Fitting a minibinder to a VapC family toxin

A binder at this site has to cover exposed leucine and phenylalanine side chains while accommodating the glutamates, lysines and glutamines around them. Burying the nonpolar groups is favorable, but any polar group cut off from water in the process needs a new partner. The target was a type II toxin-antitoxin system VapC family toxin from Cyanophyceae, and the starting design was a helical minibinder of 84 residues. All structures and binding effects described here were computed, and none was measured.

Target sequence: MSIITKLELIVGCRNKQELDSLDKFLRQFSIIQLNAQISLKAEQLMGSYYLSHGLLIPDALIAATAIENQIPLLSKNQRDYRFISELNLLKYP

Starting design: DPVLNLIDVFIDVMPNFSVHTLKRVAKILALTVQPAVLVENPGLSSKKIKKLAKLADKVERSVGNKRKLAKAARKLKKFVRQVL

Predicted complex (target, then binder):
Amino acid sequence: MSIITKLELIVGCRNKQELDSLDKFLRQFSIIQLNAQISLKAEQLMGSYYLSHGLLIPDALIAATAIENQIPLLSKNQRDYRFISELNLLKYP
Amino acid sequence: DPVLNLIDVFIDVMPNFSVHTLKRVAKILALTVQPAVLVENPGLSSKKIKKLAKLADKVERSVGNKRKLAKAARKLKKFVRQVL
Repeated sequence: MSIITKLELIVGCRNKQELDSLDKFLRQFSIIQLNAQISLKAEQLMGSYYLSHGLLIPDALIAATAIENQIPLLSKNQRDYRFISELNLLKYP
Repeated sequence: DPVLNLIDVFIDVMPNFSVHTLKRVAKILALTVQPAVLVENPGLSSKKIKKLAKLADKVERSVGNKRKLAKAARKLKKFVRQVL
């Protein structure tokens, strides 16, 4: 799981109880931190896909994390990612 | 087992989430459980893969009612236990 996904979930929490419950759930996952290679890839993706597809910064960082770690991305939002040719986007039934 | 533990933690913490957060967390659960089961049991039949997908989808569709959601998560756990 990208650190960006974790941060987006944290922003959705309304109180400490919800945040603590979220933390307990997310401890079951490996959280992939940002690094220089992920940042450079996200910059490249934004340059390639912002004007053509409206690629959002959080989505660029999530995709860059998956690309640089050579892992597939699981998402029901295929339209948000399928134009990124370097990304191994798994289909969801 | 890490897949069963993930479902157990979800059932434990789900009552504390707003519907907004619960929808996102339930989606993560559904998206995680399916490939994780296939990693642990690569020979799972196509019929059982389809049932797994239906049970995971039921979890996502149940986020509007926490009683239905807990029931759907427990059914998912039971099936996962049977195929692992």

Each candidate was made from the running best and compared with it. Substitutions always refer to the binder.

The first candidate carried Leu6Phe/His20Val, and its predicted binding was reduced. Leu6, in helix 1, had nestled against the target's Phe25, Gln28 and Phe29. Phenylalanine kept only Gln28, adding a backbone hydrogen bond there, which suggests that the rigid ring fitted less well than branched leucine. In helix 2, valine gave up the histidine's faint contact with target Gly12. Either change could have been responsible, and neither was kept.

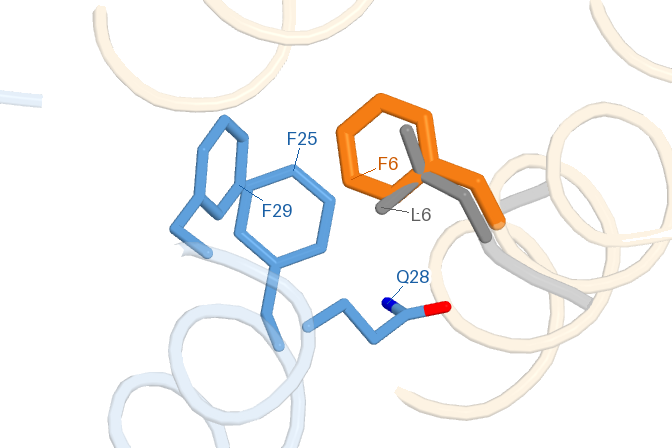
Leu6Phe beside target Phe25, Gln28 and Phe29, with the old side chain in gray, the new one in orange and target residues in blue. Each close-up shows one of several predicted models, with close polar atoms joined by dashes; the text counts only contacts that most of the models share.

Arg24Tyr, in helix 2, was expected to give a weaker binder. Arginine had lain against target Leu9 and hydrogen-bonded to the backbone of Glu8. Tyrosine retained only the Leu9 contact, perhaps because a stiff ring cannot place a donor as freely as a long, flexible chain. Arg24 stayed.

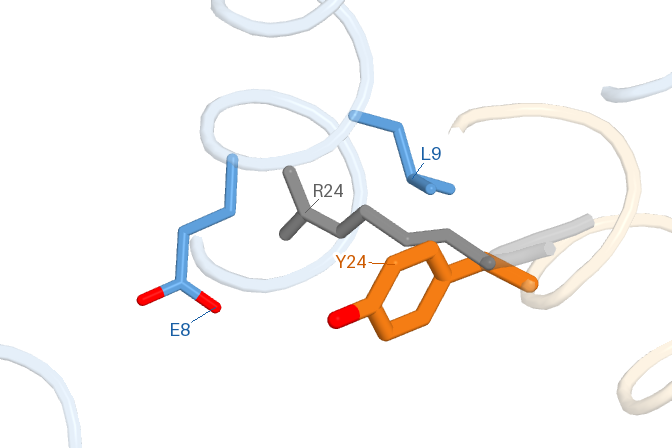
Arg24Tyr with target Glu8 and Leu9.

With Ser18Glu/Glu60Ser, predicted binding was essentially unchanged. Ser18, in the loop between helices 1 and 2, had hydrogen-bonded to the target's Glu18 through both side chain and backbone. The new glutamate kept the backbone bond and rested against that residue. In helix 3, serine lost Glu60's salt bridge to target Lys76 and its hydrogen bond to Tyr92. These exposed polar links may have been worth little, since water competes for them. The pair was not adopted.

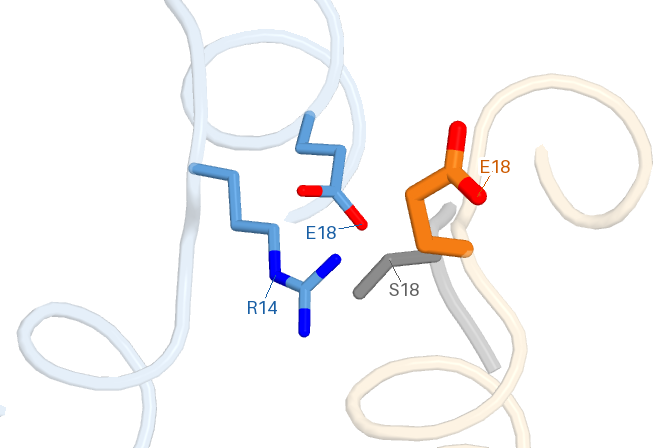
Ser18Glu with target Arg14 and Glu18.

Asn16Tyr, at the end of helix 1, made no appreciable difference to predicted binding. The asparagine amide had hydrogen-bonded to target Gln17 and Ser21, whereas tyrosine merely leaned on Gln17. Those bonds appeared dispensable, or else the ring's contact offset their loss. Asn16 was retained.

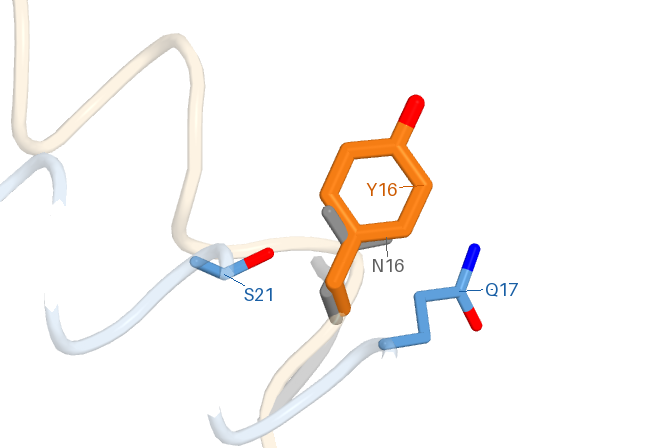
Asn16Tyr with target Gln17 and Ser21.

The candidate Met14Leu/Glu60Gln was expected to bind about as well as the running best. Neither methionine nor leucine at position 14, in helix 1, made lasting contact with the target. Neutral glutamine at position 60 gave up the salt bridge to target Lys76 and only grazed Tyr92, again suggesting that Glu60 contributed little. The starting design remained in place.

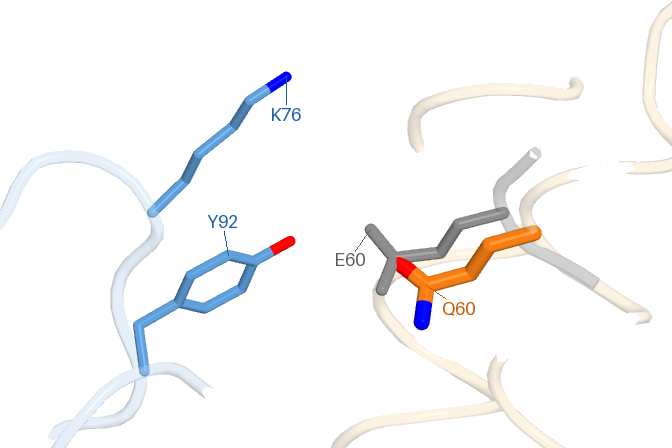
Glu60Gln with target Lys76 and Tyr92.

For Thr21Ala/Glu60Asp, predicted binding was improved. Thr21, in helix 2, had hydrogen-bonded to target Glu18 and the backbone of Gly12, while alanine only brushed them. The shorter acid at position 60 kept the salt bridge to target Lys76 but lost the bond to Tyr92. Meanwhile, binder His20 and Arg24 settled against target Gly12, and binder Leu29 reached Phe25, although Arg24 left Glu8 and Leu9. A smaller residue at position 21 may have let helix 2 seat better, but this comparison could not separate the two substitutions. The candidate became the running best.

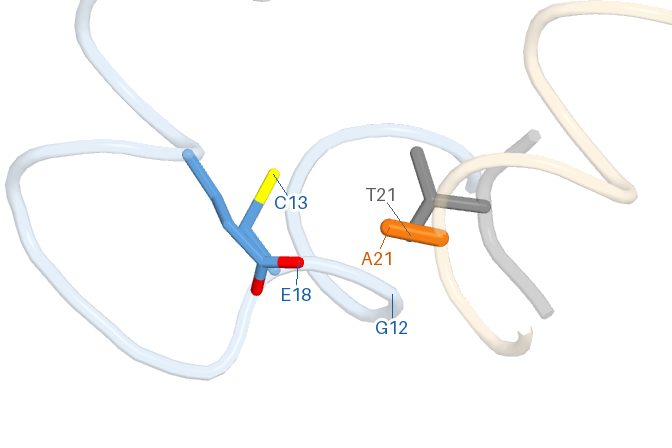
Thr21Ala with target Gly12, Cys13 and Glu18.

Val9Thr, in helix 1, left predicted binding where it was. Threonine, which has nearly the shape of valine, kept the contact with target Gln28 and also touched Lys24, while binder Asn5 lost its hydrogen bond to Gln28. A hydroxyl seemed tolerable among these polar neighbors, but it was not carried forward.

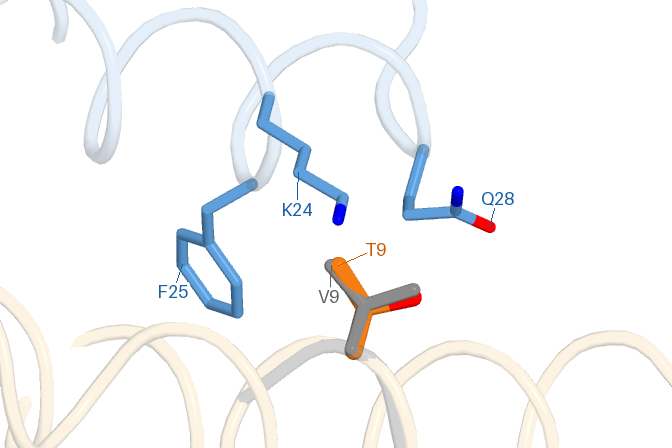
Val9Thr with target Lys24, Phe25 and Gln28.

Phe17Tyr/Ser18Asp was expected to be a much weaker binder. No reliable bound arrangement emerged, so the new contacts could not be read. Before the change, Phe17 had reached from the loop to target Glu18, Ser21 and Leu22. An added hydroxyl might have been crowded there, and aspartate would have replaced a hydrogen-bond donor with a negative charge beside target Glu18. Because glutamate had been tolerated at position 18 in another pairing, charge alone was an unconvincing explanation. Both substitutions were discarded.

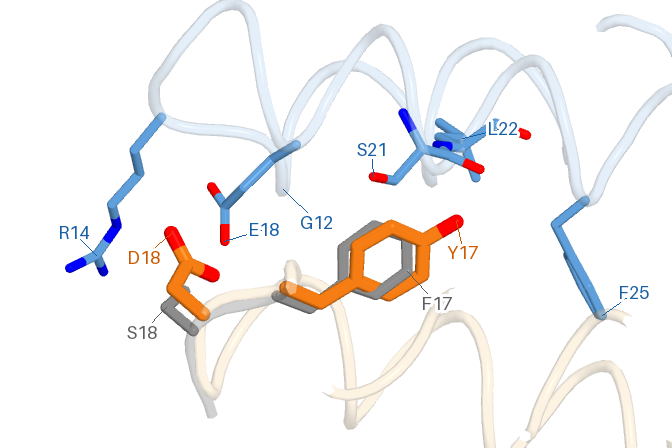
Phe17Tyr/Ser18Asp laid onto the earlier design's pose, with target Gly12, Arg14, Glu18, Ser21, Leu22 and Phe25.

Predicted binding was unchanged by Asn16Arg. Arginine lay along target Gln17 and Ser21 without reproducing the asparagine's hydrogen bonds. Together with the tyrosine result, this suggested a permissive position at the edge of the interface, and the running best stood.

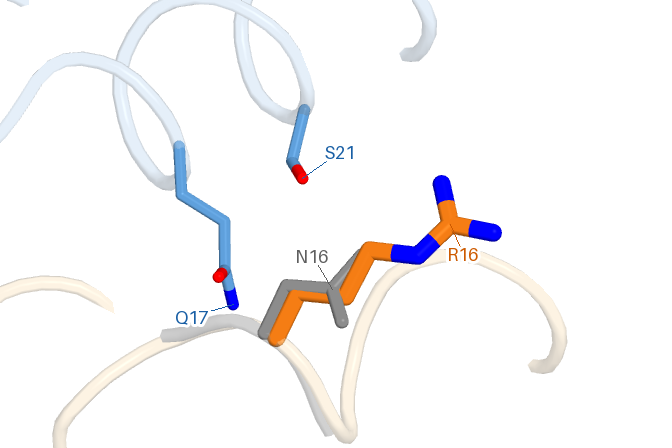
Asn16Arg with target Gln17 and Ser21.

Val13Ile, in helix 1, also had little effect on predicted binding. Valine had touched only target Lys24, and the extra carbon of isoleucine extended the contact to Ser21 and Phe25. The contacts did not explain why this broader fit brought no gain. Val13 was kept.

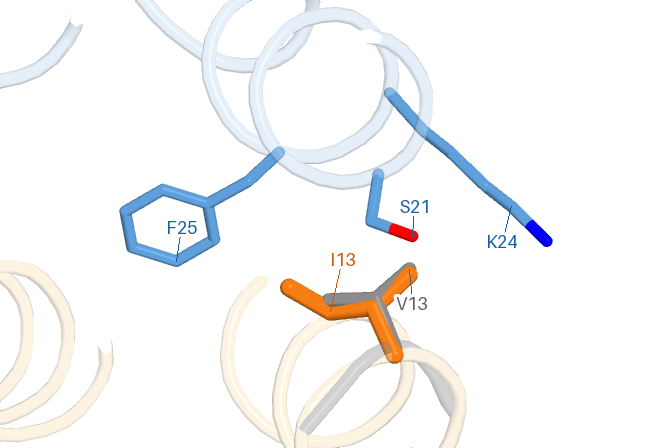
Val13Ile with target Ser21, Lys24 and Phe25.

Next came Pro35Lys, in helix 2, and predicted binding was greatly improved. Proline had touched only target Leu74. Lysine stretched across both Pro72 and Leu74 and hydrogen-bonded to the backbone of Pro72. Binder Gln34 also gained contact with target Tyr92, and Ile28 with Thr5. Lysine plausibly suited this target loop because its methylene groups can cover nonpolar surface while its amine meets an exposed carbonyl. Removing proline, which lacks a backbone NH, may also have relaxed the helix. This candidate became the running best.

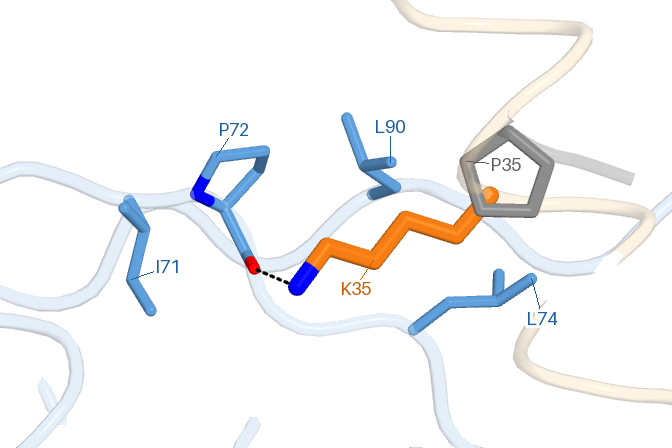
Pro35Lys with target Ile71, Pro72, Leu74 and Leu90.

Leu31Glu/Gln34Met, both in helix 2, gave much the same predicted binding. Leu31 had rested on target Leu74, whereas glutamate lay against Ser75 and hydrogen-bonded to the backbone of Lys76. Methionine kept Gln34's contacts with target Leu74 and Tyr92 and added Pro93, but lost the hydrogen bond to Tyr92. Binder Asp57 also lost its polar links to Lys76 and Tyr92. Gains and losses may have cancelled, and the pair was set aside.

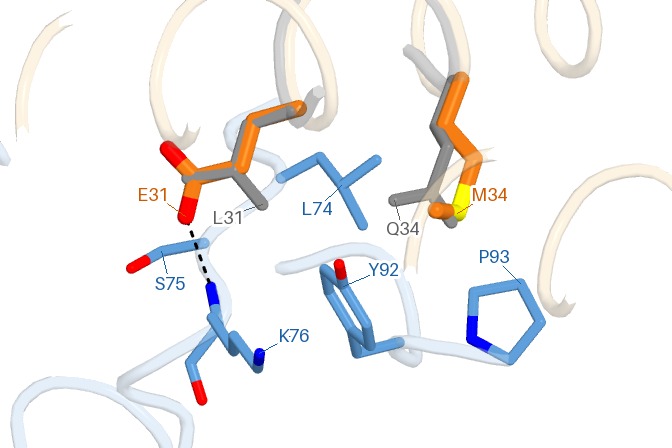
Leu31Glu/Gln34Met with target Leu74, Ser75, Lys76, Tyr92 and Pro93.

With Val13Ala/Phe17Met, predicted binding was sharply reduced. Alanine no longer reached target Lys24, and methionine touched only Ser21, where the ring had also covered Glu18 and Leu22. Binder Asn16 lost its hold on target Gln17 and Ser21 as well. Trimming both side chains probably loosened this end of the interface, though their separate costs were unknown. Val13 and Phe17 stayed.

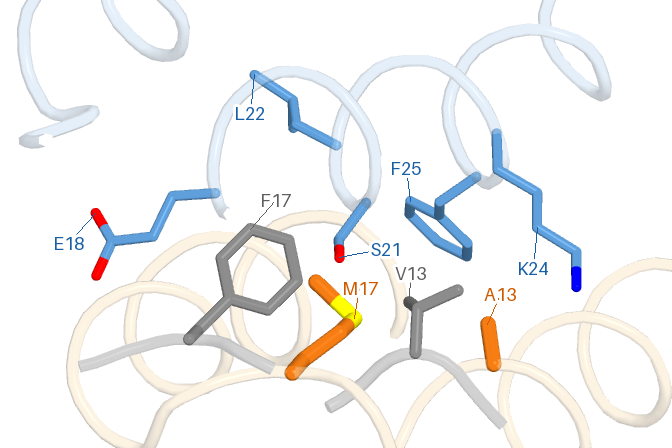
Val13Ala/Phe17Met with target Glu18, Ser21, Leu22, Lys24 and Phe25.

Lys35Val produced a candidate expected to be a weaker binder. Like proline, valine touched target Leu74 but neither covered Pro72 nor bonded to its backbone. Since valine does have a backbone NH, the result implied that lysine offered more than relief from proline, probably through its reach and its amine, and perhaps its greater preference for helices. Lys35 was retained.

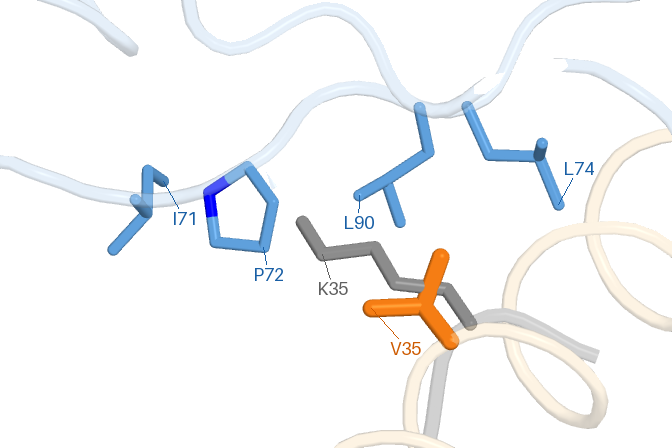
Lys35Val with target Ile71, Pro72, Leu74 and Leu90.

When the same substitution appeared in Ala21Thr/Lys35Val, predicted binding was greatly reduced. Valine again touched only target Leu74. Threonine recovered its hydrogen bonds to target Gly12 and Glu18, yet binder Arg24 moved from Gly12 back to Leu9, and Ile28 lost target Thr5. The drop exceeded that of Lys35Val alone, which pointed to alanine as the better residue at position 21, at least in this background. Threonine's hydrogen bonds apparently did not pay for its bulk or its poorer fit to a helix. The running best was unaltered.

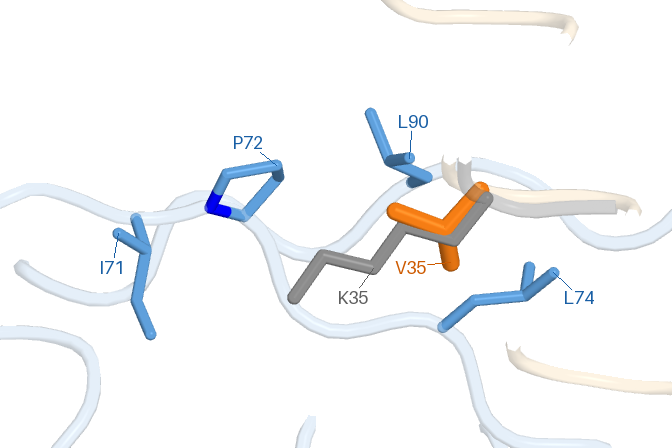
Lys35Val, from the Ala21Thr/Lys35Val candidate, with target Ile71, Pro72, Leu74 and Leu90.

Ile28Thr, in the middle of helix 2, left predicted binding about level. Isoleucine had contacted target Thr5, Leu9 and Phe29, and threonine held on to Leu9 and Phe29. Its branched shape may have preserved enough of the fit to make up for the added polarity. It was not adopted.

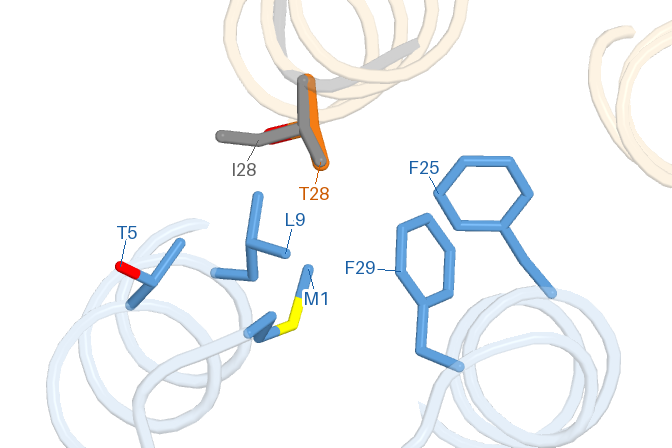
Ile28Thr with target Met1, Thr5, Leu9, Phe25 and Phe29.

The best design overall carried Thr21Ala/Pro35Lys/Glu60Asp. It was expected to be a much stronger binder than the starting design, and its interface was modelled with confidence.

Final design: DPVLNLIDVFIDVMPNFSVHALKRVAKILALTVQKAVLVENPGLSSKKIKKLAKLADKVDRSVGNKRKLAKAARKLKKFVRQVL

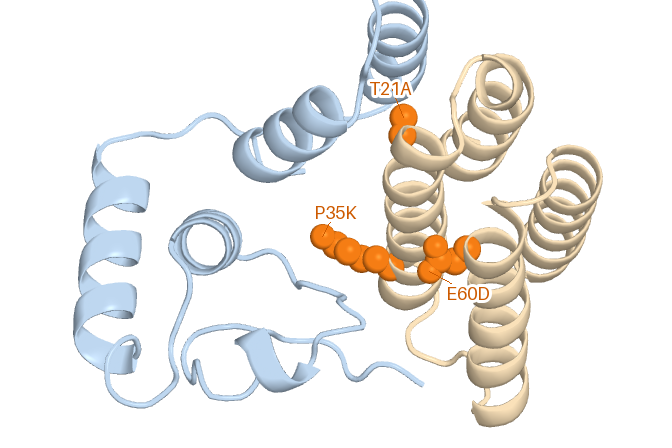
The whole final complex, with the target in pale blue, the binder in pale orange and the side chains that differ from the start as orange spheres.

For this target, the predictions favor a nonpolar center in which binder Leu6, Phe10, Val25, Ile28, Leu29 and Thr32 cover target Phe25 and Phe29, although most of these positions were never varied. At one side, they favor keeping Phe17 against target Leu22, supported by Val13 or isoleucine, with a small alanine at position 21 and arginine at position 24 near target Gly12. At the other, the clearest preference is for a long side chain with a donor tip at position 35, such as lysine, that can cross target Leu74 and reach the Pro72 backbone. Binder Asp57 and Asp60 complement target Lys76, but position 60 appears tolerant, as do positions 9, 16 and 28.

The predictions argue against proline or valine at position 35, threonine at position 21 and tyrosine at position 24. Phenylalanine at position 6 and replacements for Phe17 also deserve caution, though they were tried only alongside other substitutions. An added contact or hydrogen bond is no guarantee of stronger predicted binding here, and each is best judged by how well the surrounding helix still fits the target.